# Mutating a Nanobody Against a HIT Domain Protein

The target, a HIT domain-containing protein from Pseudomonadota: MQVDCPLCQIDRAKLVWQDERCSVIRVDDAAHPGFCRVVWRDHVAEMTDLAAADRRHLMDVVFATEAALRQLMQPAKINLASFGNMVPHLHWHVIPRFADDRHFPESVWGPAQREGVAHPGPDTAVLARAVQAALDAR

The starting nanobody (VHH): QVQLVESGGGLVQVGGSLRLSCVVSGSDISTSLLGWYRQAPGKRREMVADIFSNGSTYYAGSVKGRFTISRDNAKKTSYLQMNNVKPEDTGVYYCRLFSSSGYWGQGTQVTVSS

Predicted complex (target, then binder):
């Protein structure tokens, strides 16, 4: 655990789903509701620092989060990204995108294209159930 | 425009059965989560059952083993089979189509009499 790492200690108020190895958390972004992160439990910097089975498991949770958001929001696209330049604790962004959102077709970190429509996301309870259902169906 | 229309509600005796239907128009449902909720007088609307696009289901504890949710994507219809009904099952039943816009039906009344 790194003392100043915001992902070493998950904010329970943002927690959607968790197992022994990783967590799904909500991201508070008013322009992009439904924005989630899948966070590896331990402070590990890169995907290739994980054993193969752990890499597969992390990606299974990423894909389950994508599948959940697709069913709950019908976005135009899901964006998947793992950066870590600011927080080098392994995590994946899972971002529902709509043609009329603030940034489309740019990334959410790029220039705003319009004021945008913030499409409401699901509450935590139903998102948690959808993530688990997608994992069970694999 | 998306519309959800519930039907099949009515009066049913304790221990009896009732089947609710929800027909969706104006949208495809095949990739969406569908739900049934209910509201008793003076209480908040509560989840009863979910059915996911892959056919997986989830039930509130109070109805598990007694109610069955199903879907027919070709008919754009969700069903709630209510068996062994209890007085506490009385309420208005709503179907829900999950999306960012979020869509609800107008509700159908179920009244369980002793």
């Amino acid at each position: 655990m790194q003392v100043d790492c915001p992902l070493c200690q998950i904010d329970r108020a943002k927690l959607v789903w968790q197992d022994e190895r990783c967590s799904v958390i909500r991201v508070d972004d008013a322009a992009h509701p439904g924005f989630c992160r899948v966070v590896w439990r331990d402070h590990v910097a890169e995907m290739t620092d994980l054993a193969a089975a752990d890499r597969r498991h992390l990606m299974d949770v990423v894909f389950a989060t994508e599948a959940a958001l697709r069913q709950l929001m019908q976005p135009a696209k899901i964006n998947l990204a793992s950066f870590g330049n600011m927080v080098p604790h392994l995590h994946w962004h899972v971002i529902p995108r709509f043609a009329d959102d603030r940034h489309f077709p740019e990334s959410v970190w790029g220039p705003a294209q319009r004021e945008g429509v913030a499409h409401p996301g699901p509450d935590t309870a139903v998102l948690a159930r959808a993530v688990q259902a997608a994992l069970d169906a694999r | 425009q998306v519309q959800l229309v519930e039907s099949g509600g009515g009066l049913v005796q304790v221990g009896g059965s009732l089947r609710l239907s929800c027909v969706v128009s104006g949208s495809d449902i095949s990739t969406s989560l569908l739900g049934w909720y209910r509201q008793a007088p003076g209480k908040r609307r509560e989840m009863v059952a979910d059915i996911f696009s892959n056919g997986s289901t989830y039930y509130a504890g109070s109805v598990k083993g007694r109610f069955t949710i199903s879907r027919d994507n070709a008919k754009k219809t969700s069903y709630l089979q209510m068996n062994n009904v209890k007085p506490e099952d009385t309420g208005v039943y709503y179907c829900r189509l999950f999306s960012s816009s979020g869509y609800w039906g107008q509700g159908t009344q179920v009244t369980v009499s002793s």

Numbering is sequential along each chain, not an antibody scheme. The target site spans two helical stretches, R70 to M73 and V126 to A137, and loop residues including Q74, H119 and P120. The binder's CDR1 lies by target Q71 and Q74, its CDR2 reaches both helices, and its CDR3 extends from target L72 to P120. Binder D50 forms a salt bridge with target R129.

All structures and outcomes here are computed, not measured in a lab. Each design mutates the working design, meaning the best binder so far.

## 1. F52L

Binder F52, in CDR2, rests against target Q71, R129, A130 and A133. What does leucine do here?

Result: The design comes out far behind in the prediction, with no reliable pose. Leucine is hydrophobic too, but probably cannot cover the same surface as the ring.

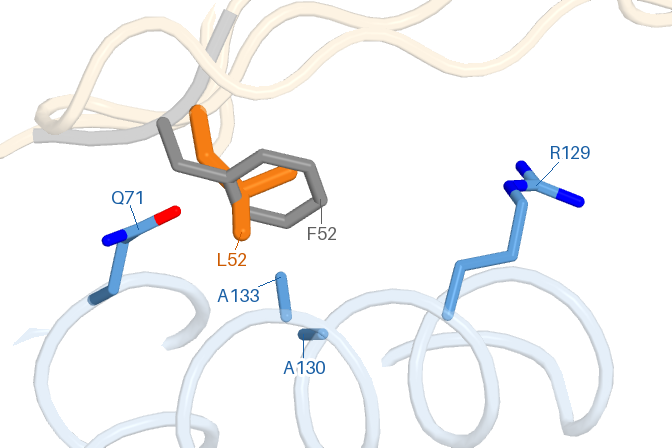
F52L with target Q71, R129, A130 and A133, showing the old side chain in gray, the new one in orange and the target residues in blue. Throughout, dashed lines are the polar contacts of just the one model drawn; the text goes by what most predictions agree on, which may be fewer bonds.

## 2. F52I and F98K

Binder F52 spans both helices, while binder F98, in CDR3, touches target L72 and V126 and makes a backbone hydrogen bond to Q74. How do isoleucine and lysine fare?

Result: The predicted loss is large, and the binder's placement is uncertain. Losing either ring, or putting a charge beside nonpolar residues, could be responsible.

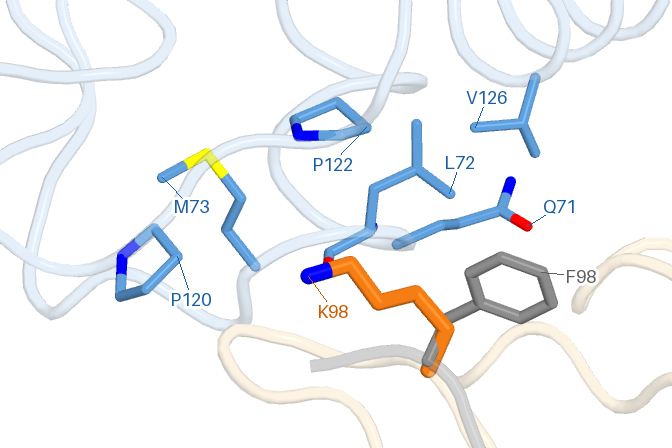
F98K, overlaid on the earlier pose, with target residues including L72 and V126.

## 3. S100V

In CDR3, binder S100 lies against target H119 and P120 and hydrogen-bonds to the P120 backbone. What follows from valine?

Result: The modelled interaction gets much weaker, leaving no dependable pose. Valine has no hydroxyl for that bond, and its branched side chain may crowd the loop.

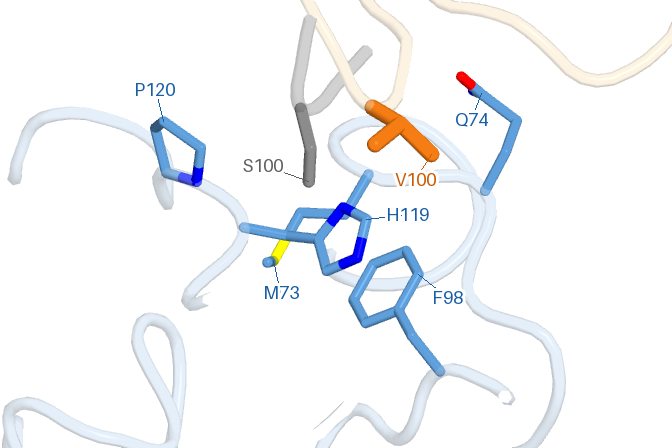
S100V, overlaid on the earlier pose, near target M73, H119 and P120.

## 4. S100N

What if binder S100, with its hydrogen bond to target P120, becomes the polar asparagine?

Result: This design is far inferior by the score, and its contacts cannot be trusted. Polarity alone seems insufficient, so serine's small size or bonding geometry may matter.

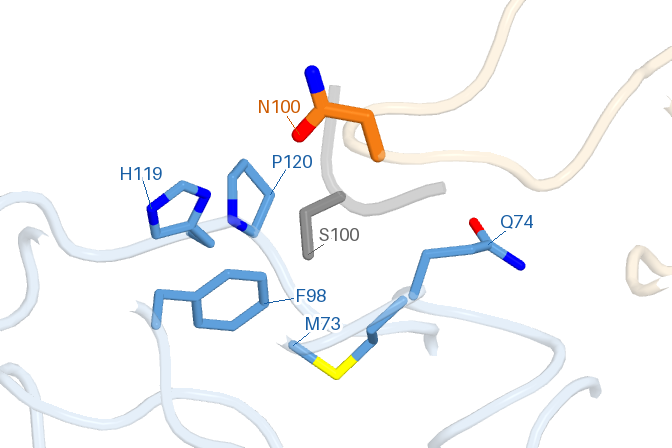
S100N beside target M73, Q74, H119 and P120.

## 5. F52Q

Binder F52 touches polar target residues, Q71 and R129, as well as two alanines. How does glutamine compare?

Result: By the model, it is much less likely to bind, and no convincing pose emerges. A flexible amide is probably a poor substitute for a flat, nonpolar ring.

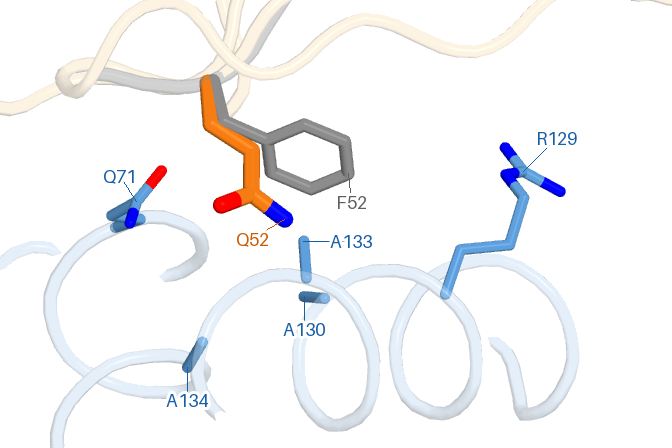
F52Q, overlaid on the earlier pose, with target Q71, R129, A130 and A133.

## 6. T31W

Binder T31, in CDR1, only grazes target R70, Q71 and Q74. What happens with tryptophan?

Result: A large predicted loss follows, with no settled placement. Threonine's faint contacts do not explain it, though the bulky ring might disturb CDR1.

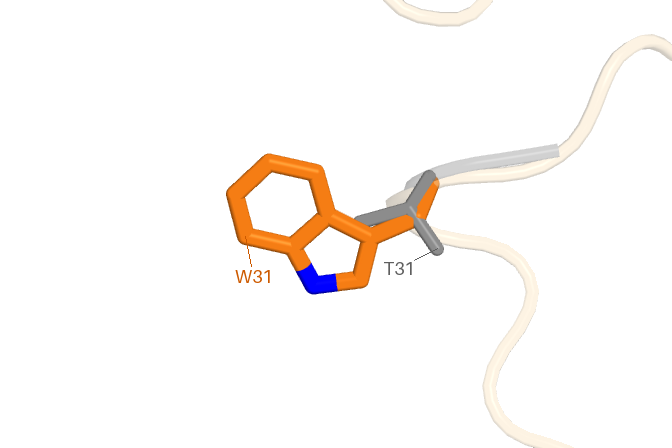
T31W, overlaid on the earlier pose, with no target residue near enough to draw.

## 7. N54Q

Binder N54, in CDR2, just brushes target A133 and A137. What does lengthening it by one carbon do?

Result: The design comes out ahead in the prediction, and N54Q joins the working design. Binder Q54 hydrogen-bonds to target Q71 and the A133 backbone and rests on A137, probably thanks to its longer reach. Backbone hydrogen bonds also form from binder T31 to target Q74 and from binder S100 to target M73. Binder M47 leaves target R129, and binder F98 loses its bond to target Q74.

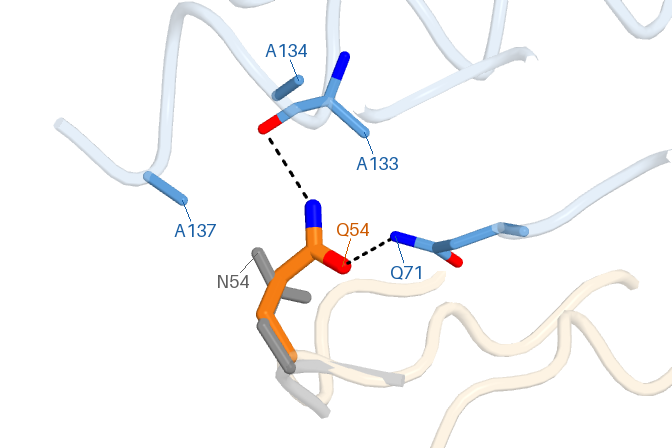
N54Q with target Q71, A133, A134 and A137.

## 8. F52L

With Q54 in place, binder F52 still covers target Q71, R129, A130 and A133. How does leucine fare in this setting?

Result: The modelled interaction gets weaker, so F52 stays. Leucine touches target Q71, A133 and A134 but misses R129 and A130, suggesting that the ring's breadth matters. Among other shifts, binder Y37 and M47 engage target R129, while binder T31 and Q54 each lose a hydrogen bond.

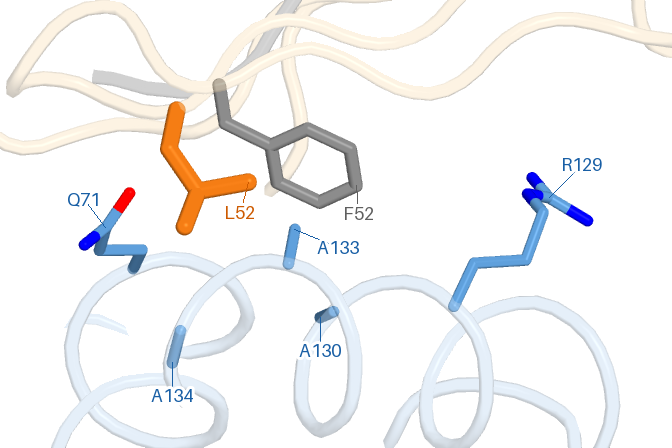
F52L with target Q71, R129, A130, A133 and A134.

## 9. S53G

Binder S53, in CDR2, sits against target Q71 and hydrogen-bonds to it through both backbone and side chain. What does glycine change?

Result: The design is inferior by the score. Only the backbone bond survives, so the missing hydroxyl is a likely cause. Target Q74 also trades a bond with binder T31 for one with binder F98.

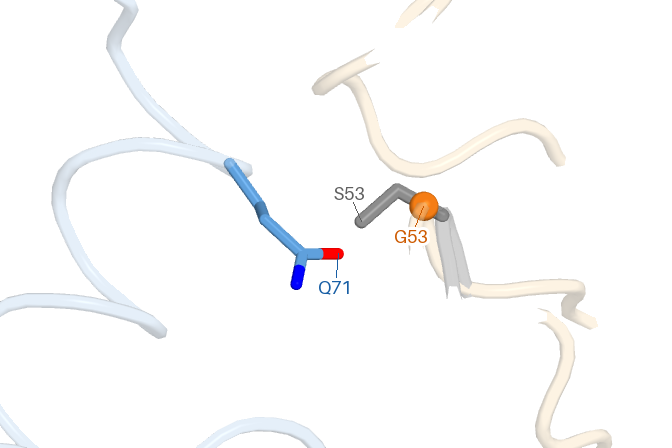
S53G beside target Q71.

## 10. S56G

Binder S56, in CDR2, scarcely reaches target A133. What is the effect of glycine?

Result: It brings a predicted loss. G56 makes no lasting contact, and binder Q54 loses its bond to the target A133 backbone, although binder M47 returns to target R129. Glycine may loosen CDR2.

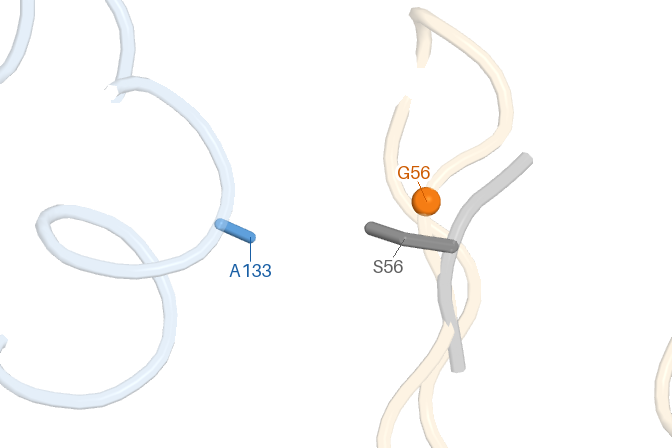
S56G beside target A133.

## 11. S32D and S100G

Binder S32, in CDR1, hydrogen-bonds to target Q74. Binder S100 now touches target M73, F98 and H119, sharing a backbone hydrogen bond with M73. How do aspartate and glycine compare?

Result: The pair falls far behind in the prediction, without a credible pose. The new charge or a more flexible CDR3 could be the cause, but the two cannot be separated.

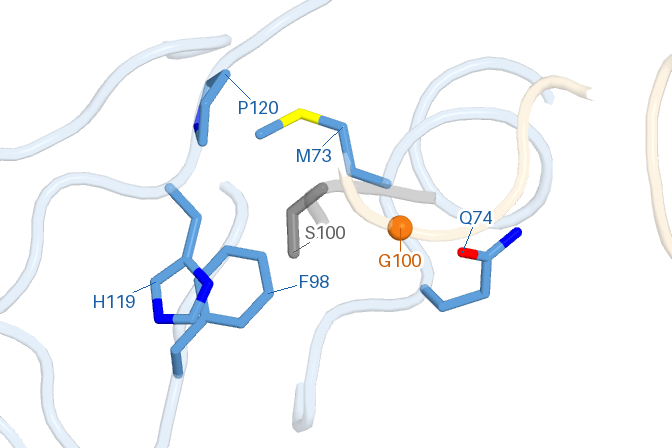
S100G with target M73, Q74, F98, H119 and P120.

## 12. F52S and S56F

Binder F52 contacts both helices, while binder S56 skims target A133. What if they exchange side chains?

Result: The model finds binding much less likely and cannot place the binder reliably. A ring at 56 apparently does not replace one at 52, though either mutation could contribute.

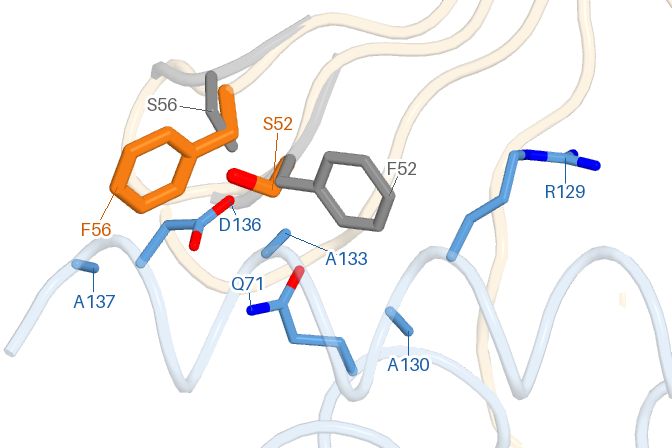
F52S and S56F, overlaid on the earlier pose, near target Q71, R129, A133 and D136.

## 13. L33A

Binder L33, in CDR1, leans on target L72. What comes of trimming it to alanine?

Result: The modelled interaction gets stronger, and the working design now carries L33A and N54Q. The L72 contact goes, but binder A33 restores a backbone hydrogen bond with target Q71 seen in the starting design. Binder S56 also settles onto target A133. The smaller side chain may let the backbones approach more easily.

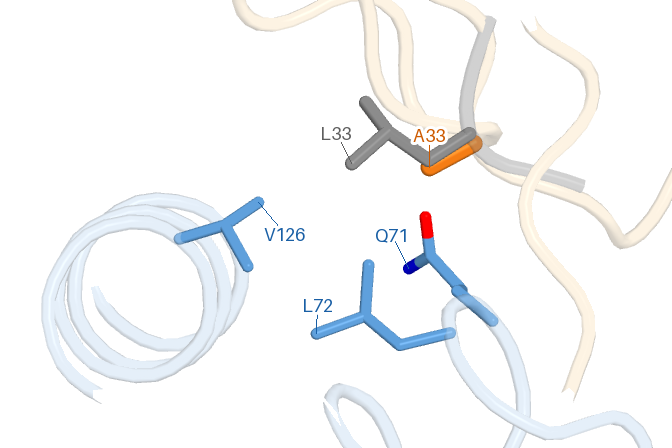
L33A with target Q71, L72 and V126.

## 14. F52L and S56G

Binder F52 retains its contacts across both helices, and binder S56 now rests on target A133. What do leucine and glycine do together?

Result: They give a large predicted loss and no trustworthy pose. Each was unfavorable alone in earlier designs, so reduced packing and a looser loop may compound.

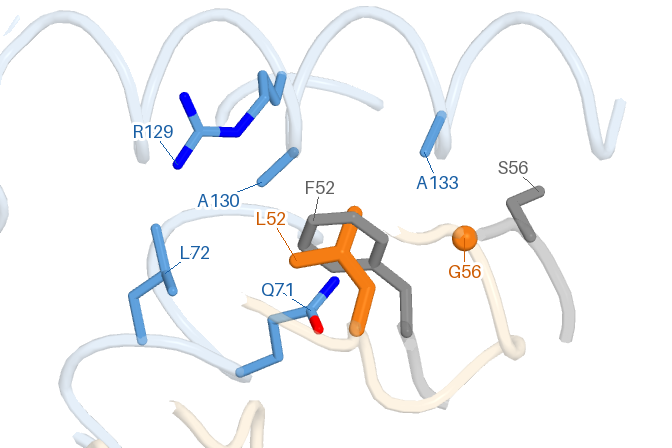
F52L and S56G with target Q71, L72, R129, A130 and A133.

## 15. F98Y

Binder F98 lies against target L72 and V126. What does adding a hydroxyl do?

Result: The prediction is about level, and the working design keeps F98. Tyrosine holds the same packing and adds a backbone hydrogen bond to target Q74. The shared ring is probably what counts.

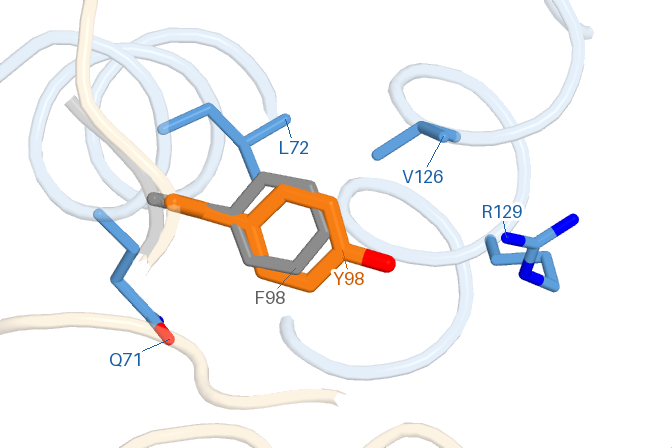
F98Y with target Q71, L72, V126 and R129.

## 16. S56V and Y58F

In CDR2, binder S56 touches target A133, and binder Y58 lies along target R129, Q132 and A133. How do valine and phenylalanine fare?

Result: The design is superior by the score, and both mutations are kept. They touch the same target residues as before, while binder Q54 loses its bond to the A133 backbone, so the contacts do not explain the gain. Less polar side chains may suit this alanine-rich helix face, but neither mutation can be credited alone.

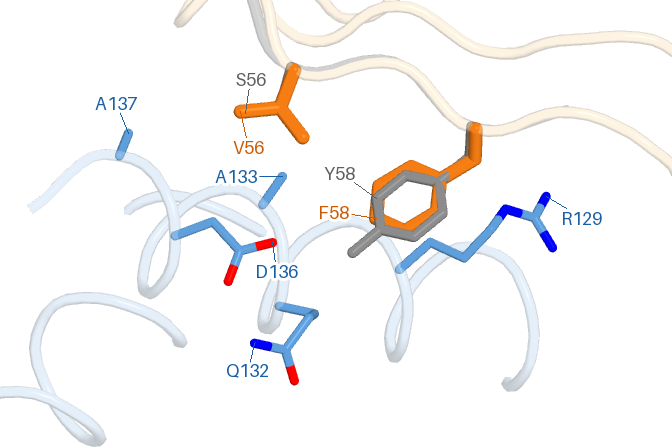
S56V and Y58F with target R129, Q132, A133, D136 and A137.

## The final design and what the target wants

The best design combines L33A, N54Q, S56V and Y58F: QVQLVESGGGLVQVGGSLRLSCVVSGSDISTSALGWYRQAPGKRREMVADIFSQGVTFYAGSVKGRFTISRDNAKKTSYLQMNNVKPEDTGVYYCRLFSSSGYWGQGTQVTVSS

It comes out far ahead of the start in the prediction, with a confidently modelled interface.

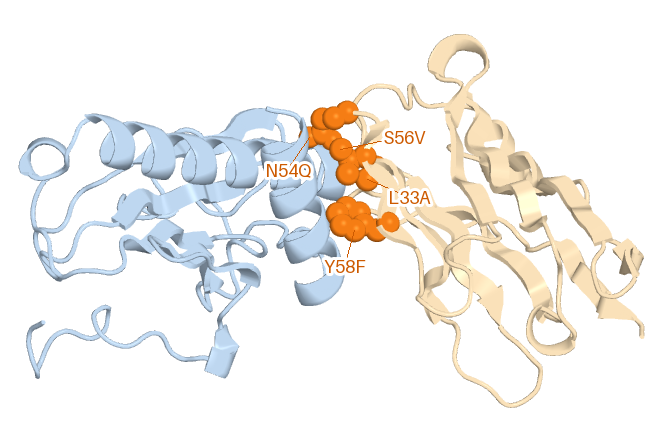
The whole final complex, with the target in pale blue, the binder in pale orange and the mutated side chains as orange spheres.

The predictions favor phenylalanine at binder position 52, bridging target Q71 and the R129 to A133 helix face. Around it they favor serine at 53 and glutamine at 54 for hydrogen bonds to target Q71, and the nonpolar pair V56 and F58 against target A133. Binder D50 keeps its salt bridge with target R129, though no design tests it.

Elsewhere on the binder, they favor a small alanine at 33, an aromatic ring at 98 against target L72 and V126, and serine at 100 beside target H119 and P120. They argue against leucine or glutamine at 52, glycine at 53 or 56, valine or asparagine at 100, and tryptophan at 31.